Substitutions in a minibinder against a flavodoxin-like protein

The target was a flavodoxin-like domain-containing protein: MKTLVTYMTQTGNTKKIAEAIYGEITGEKDVKDIEDVSNLEGYDLVFVGFPVLQFNIPEKVSNFVKENVAGKNIAFFMTHAVPEGFEAIHSWTGSCKDIAASGNYLGTFECQGELAQPVIDMLLESDDPQMKEFGEMGPSTKGQPDESRVQKAREFAKEIQAKVQ

The starting binder had 91 residues: MSAEETLVRFIMDREGVSEEEARKLAEAAIEIYEEYLRRNGDDAPIDAELVERIMREVFGREVDPEVVRRVLGGRGSSKKDFVAFMMWVMQ

The two are predicted to dock like this:
Amino acid sequence: MKTLVTYMTQTGNTKKIAEAIYGEITGEKDVKDIEDVSNLEGYDLVFVGFPVLQFNIPEKVSNFVKENVAGKNIAFFMTHAVPEGFEAIHSWTGSCKDIAASGNYLGTFECQGELAQPVIDMLLESDDPQMKEFGEMGPSTKGQPDESRVQKAREFAKEIQAKVQ
Amino acid sequence: MSAEETLVRFIMDREGVSEEEARKLAEAAIEIYEEYLRRNGDDAPIDAELVERIMREVFGREVDPEVVRRVLGGRGSSKKDFVAFMMWVMQ
């Protein structure tokens, strides 16, 4: 069993989760920025991580997975800037399963990252109470993913690895 | 700072473009929004299909309007709300 943990990251938040997952994997393993991975040959289990960008899975990630996942065990991890429990998260986890259709999809870990300060500031000025409520939740996103989310990522890594052992 | 100027600065940062180019993009987005208001009324709530159209036509980016709707939830109707939500989607 050889495992790859690969990721796309913009601010380091997704890399932080990738490193936590990598630390929990036993056996032969690599961790790489997705730009340094041309294919999945030699790996039996792959974790693919990304930030949600423009409310989507990044096209680079989607294309990489569709092109390479056939016959592989695959799990995803993602960071996003929406409140916990939002239905949009289910759309993204469903998309992960769909793009992994030719492989063995094992699950998706998600956690909140930071909401950009200009977005928070503008939402807080809204006269719409529900838009303002989104702005009021923004400060709690500072410092995410925190150690609690990192620990949940480690637990996810153990769960996924147990599924293939 | 006005909603429009805030959007211009956000586009400069996120798209890595000059202020001149960011203004063209912001103005294009706002014009589509103002056309939407002319058809639907000055109080029209922000519409997920409007956001999808702007992302596709102005920014060359695909976004699923069902995902947008799940986040937006029928909220917001002012130009400030529109700009805030556009910036959130662009993040």

The site on the target combined a hydrophobic surface, including F55, L115, V119, M122, L123 and F134, with polar residues such as Q54, N56, S91, D128 and Q130. The binder met it mainly through its fourth and fifth helices. All structures and changes in binding were computed, not measured. Each variant was built on, and compared with, the best design so far, called the template.

Grafting A84L/V89W onto the starting design greatly loosened its predicted grip. In the fifth helix, A84 had rested against target M122 and L123, and V89 against F55. The variant could not be placed reliably. Either larger side chain may have crowded the interface.

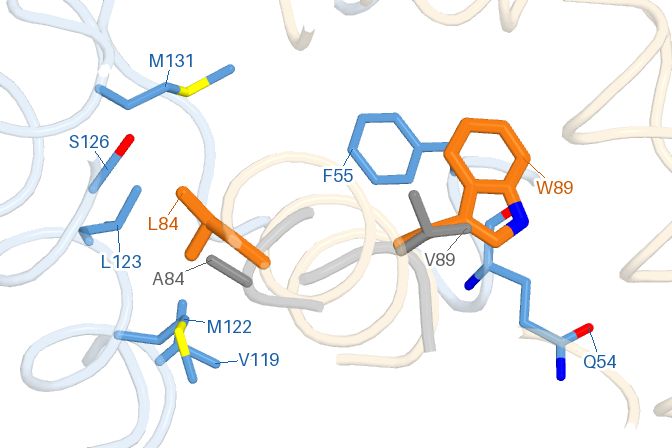
A84L/V89W near target F55, M122 and L123, with old side chains gray, new ones orange and target residues blue. Only one of the repeated predictions is pictured each time, with dashes for its possible hydrogen bonds; a bond that most other predictions lack is treated as absent in the text.

V71A, in the fourth helix, was predicted to make a looser binder. Alanine still touched target F55, but binder F85 lost that residue and binder W88 lost target L123. In this template, valine may have supported the neighboring packing.

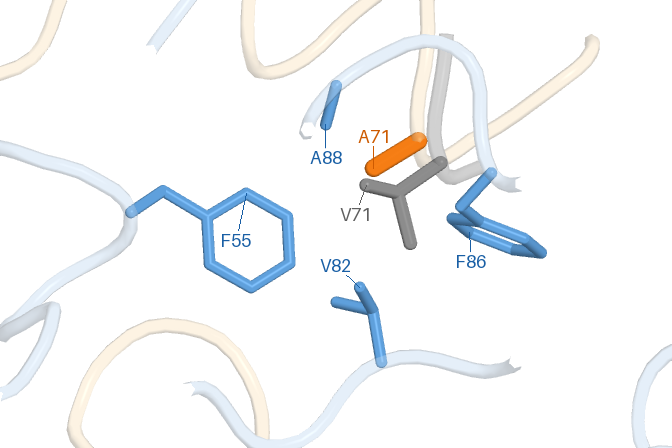
V71A beside target F55, V82 and F86.

The R70M variant performed better in the model and became the template. Arginine, in the fourth helix, had lain against target E87 and A88 and hydrogen-bonded to S91. Methionine packed against all three, suggesting that a flexible, uncharged chain suited this edge.

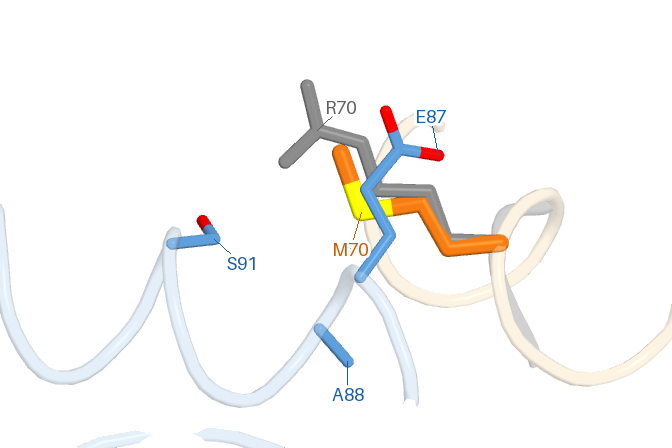
R70M with target E87, A88 and S91.

W88I was predicted to be detrimental to binding. Tryptophan had reached from the fifth helix across the target's hydrophobic surface. Isoleucine kept target F55, V119, L123 and F134 but lost V82, L115 and a hydrogen bond to the A81 backbone. A short, branched chain probably filled this space less well than an aromatic ring.

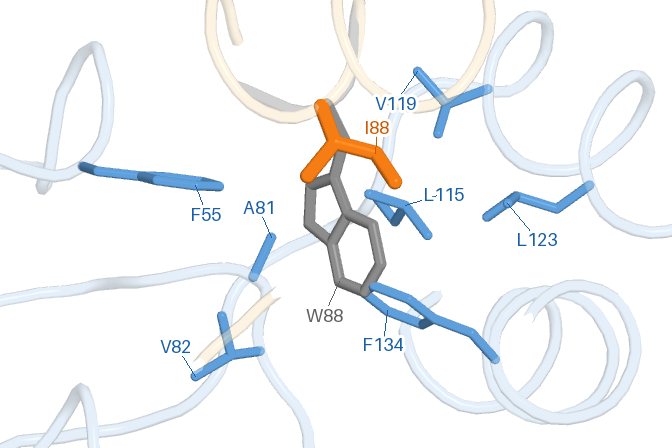
W88I among target F55, V82, L115 and F134.

With V71A/V83A, modelled binding appeared greatly diminished. Binder residue 71 kept target F55 and F86 but lost V82, while residue 83, in the fifth helix, only grazed M122 in either form. Binder R75 also left target M131 and F134. The blame could not be divided between the substitutions.

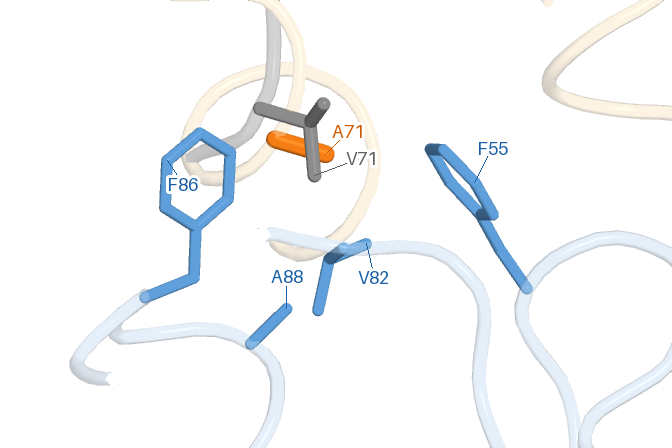
V71A near target F55, V82 and F86.

Predicted binding after R61G/W88F was better than the template's, and both substitutions were kept. Glycine removed a loop hydrogen bond to target Q54. Phenylalanine gave up target A81 and V82, as isoleucine had, but retained L115 and the other hydrophobic partners. The backbones of binder M70 and V71 gained hydrogen bonds to target Q130. A smaller ring apparently sufficed, though neither change could be credited alone.

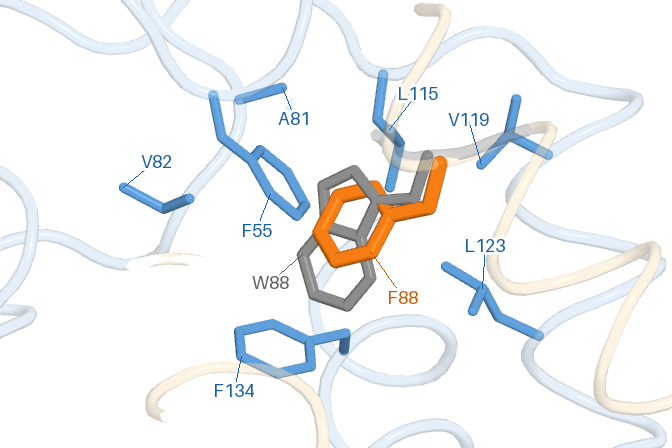
W88F among target F55, L115, V119, L123 and F134.

Adding V71P/M86L sharply weakened the computed grip. Proline kept target F86 but lost F55, F134 and the bond to Q130, while binder residue 86, in the fifth helix, had no lasting contact before or after. Proline lacks an amide hydrogen and may have distorted the fourth helix.

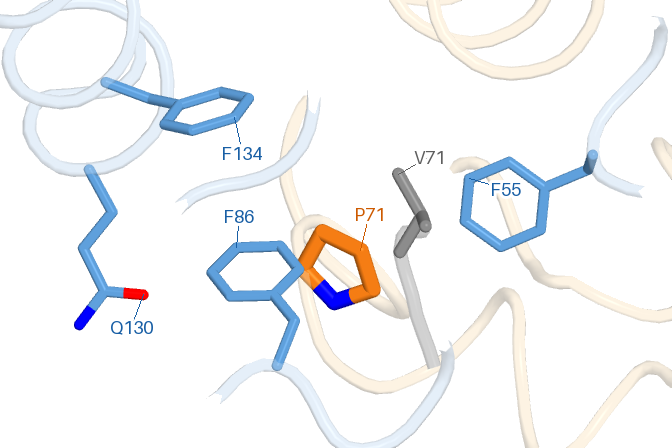
V71P with target F55, F86, Q130 and F134.

L72K/R75E was expected to give a far looser binder. In the loop after the fourth helix, L72 had brushed target D128 and Q130, and R75 had leaned on D128. No dependable complex emerged. Repulsion between the new glutamate and target D128 was one possible cause.

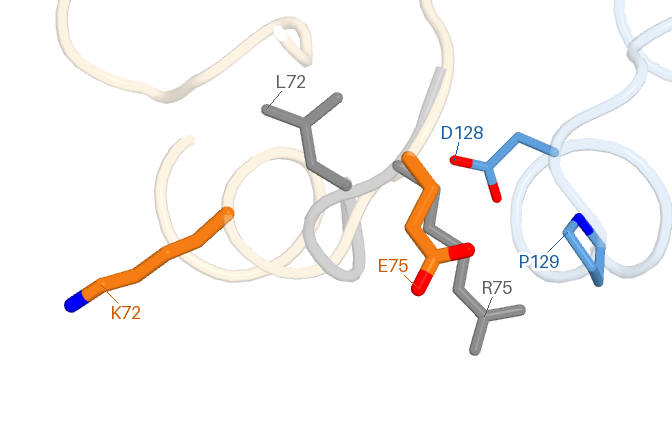
L72K/R75E laid onto the template's pose, near target D128 and P129.

The Q91V variant performed far worse in the prediction. The binder's terminal glutamine had hydrogen-bonded to the backbone of target E114 and A116. Valine still touched L115 and V119 and made a backbone bond with Q54, but its side chain could form no hydrogen bonds, which probably cost the binder an anchor.

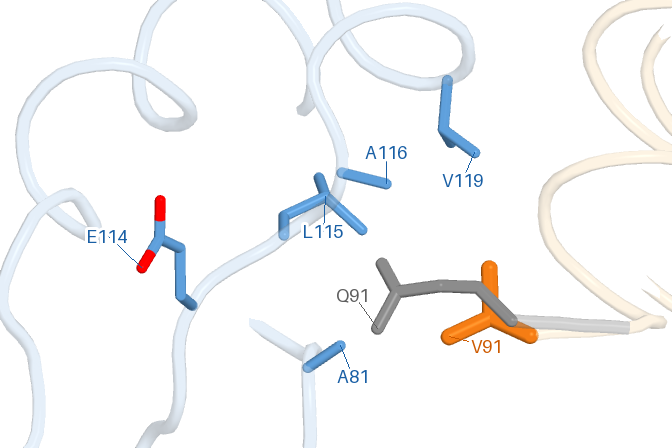
Q91V beside target E114, L115, A116 and V119.

A84H/Q91Y was computed to be highly detrimental. Rings replaced both the alanine facing target M122 and L123 and the glutamine bonded to E114 and A116. The binding geometry became uncertain, so crowding and lost hydrogen bonds remained conjectures.

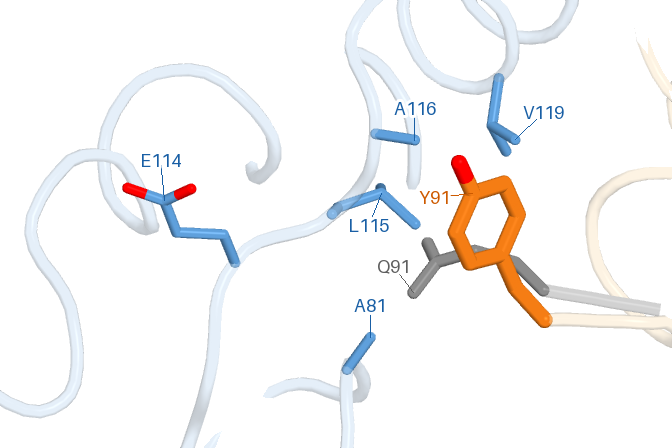
Q91Y laid onto the template's pose, near target E114, L115 and A116.

In the presence of M70N/V71W, predicted binding fell steeply. Methionine had covered target F86, E87 and A88, whereas asparagine scarcely reached E87. Tryptophan kept F86 and F134 but lost F55, and both backbone bonds to target Q130 disappeared. The first side chain may have been too short and polar, or the second too bulky.

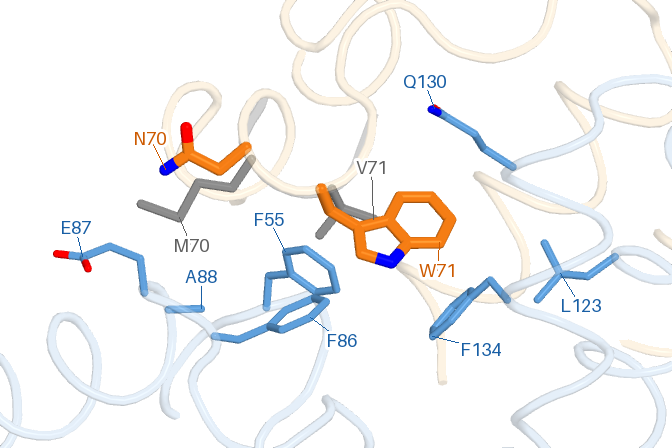
M70N/V71W with target F55, F86, E87, Q130 and F134.

Modelled binding after V67A was better, and this variant became the template. Alanine, in the fourth helix, kept target W92 and let go of F55. Nearby, the backbone of binder E62 bonded to target N56, and binder D64 touched N56 and bonded to S91. The smaller side chain may have let this loop settle closer.

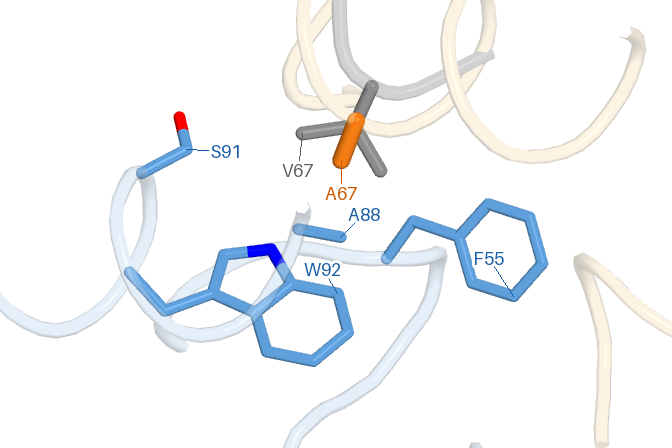
V67A near target F55, S91 and W92.

Grafting R75Q onto the template left its predicted grip about the same, and the change was not kept. Glutamine added a contact with target P129 and preserved the loop's hydrogen bond to D128, presumably because that bond came from the binder's backbone.

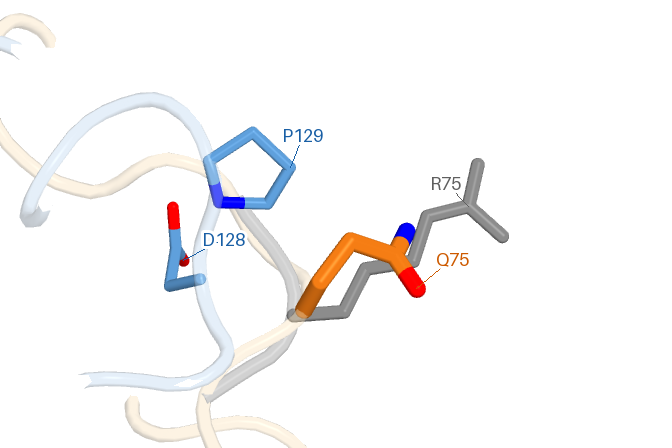
R75Q beside target D128 and P129.

G61Y/M87L made the modelled binder neither clearly tighter nor looser, so the template stood. Tyrosine lay against target Q54, which glycine had only skimmed. In the fifth helix, leucine met target P118, V119 and M122 just as methionine had, consistent with an exchange of similar hydrophobic groups.

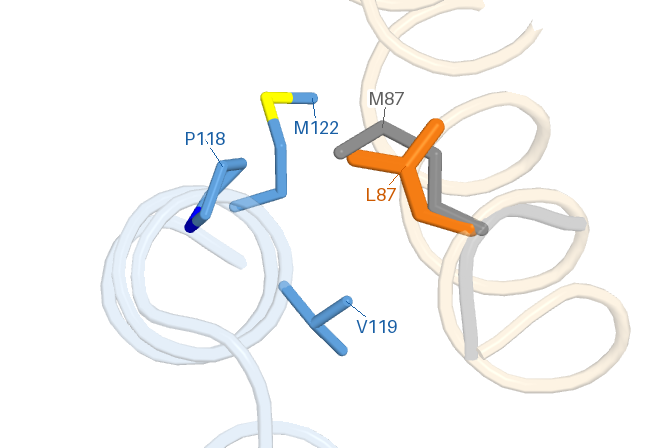
M87L with target P118, V119 and M122.

The V63W/F88M variant was predicted to perform far worse. Loop residue V63 had touched target Q54, and F88 had sat among target F55, L115, V119, L123 and F134. No trustworthy arrangement was found, and either added bulk in the loop or loss of the ring could have been responsible.

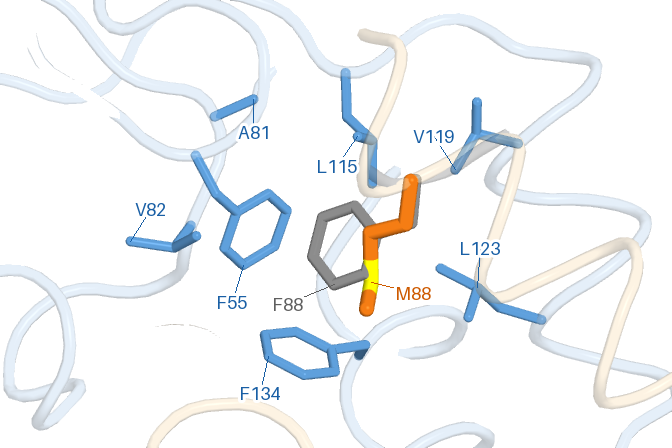
F88M among target F55, L115, V119, L123 and F134.

V71A/R75Q was predicted to benefit binding and was carried forward. Alanine retained valine's contacts with target F55, F86, F134 and Q130, while glutamine hardly reached D128. Binder D64 gained a backbone bond with target F55, and binder F85 lost contact with it. Since R75Q alone had been neutral on this template, the gain pointed to V71A or the pairing. V71A had been unfavorable earlier, so intervening substitutions may have changed how the helix sat, although the contacts did not fully explain the reversal.

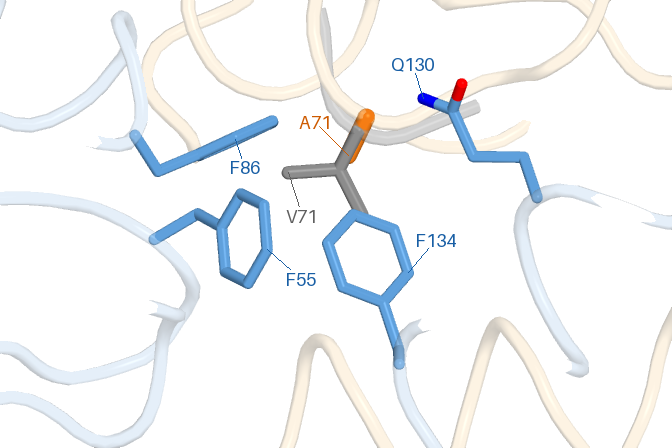
V71A with target F55, F86, Q130 and F134.

With F88V/Q91F, computed binding appeared much diminished. The pair removed both the ring facing the target's hydrophobic surface and the amide bonded to target E114 and A116. The variant had no well-defined position, and either loss might have accounted for that.

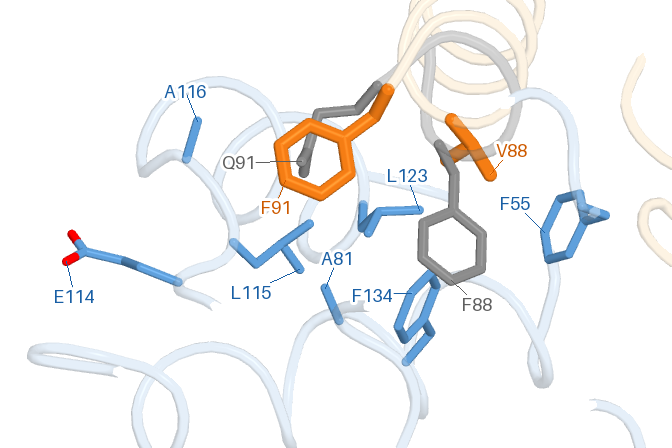
F88V/Q91F near target F55, E114, L115, A116 and F134.

The best design carried R61G/V67A/R70M/V71A/R75Q/W88F and was predicted to bind far better than the start: MSAEETLVRFIMDREGVSEEEARKLAEAAIEIYEEYLRRNGDDAPIDAELVERIMREVFGGEVDPEAVRMALGGQGSSKKDFVAFMMFVMQ

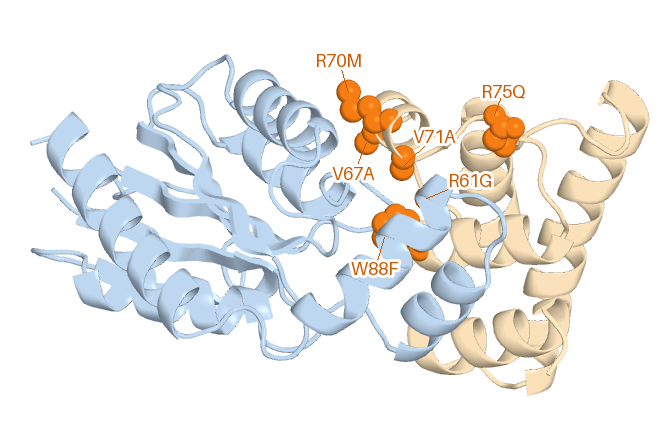
The final complex, with the target pale blue, the binder pale orange and side chains differing from the start as orange spheres.

The predictions favored a fifth helix that presented an aromatic ring at binder position 88 to target F55, L115, V119, L123 and F134, followed by a glutamine at 91 to bond with the backbone of target E114 and A116. Around these, binder A84, M87 and V89 supplied nonpolar packing, and leucine appeared tolerable at 87. Along the fourth helix, the preference was for methionine at 70 against target F86, E87 and A88, and alanine at 67 beside target W92, with the preceding loop bonding to target F55, N56 and S91. Binder position 71 suited a small nonpolar residue, valine at first and alanine only in the later setting, alongside Q75.

The predictions argued most directly against isoleucine at binder position 88 and valine at 91. Other nonaromatic residues at 88, rings at 91, bulk at 63, 71, 84 or 89, proline at 71, asparagine at 70, and lysine at 72 with glutamate at 75 also seemed best avoided, though each was tested only as part of a pair.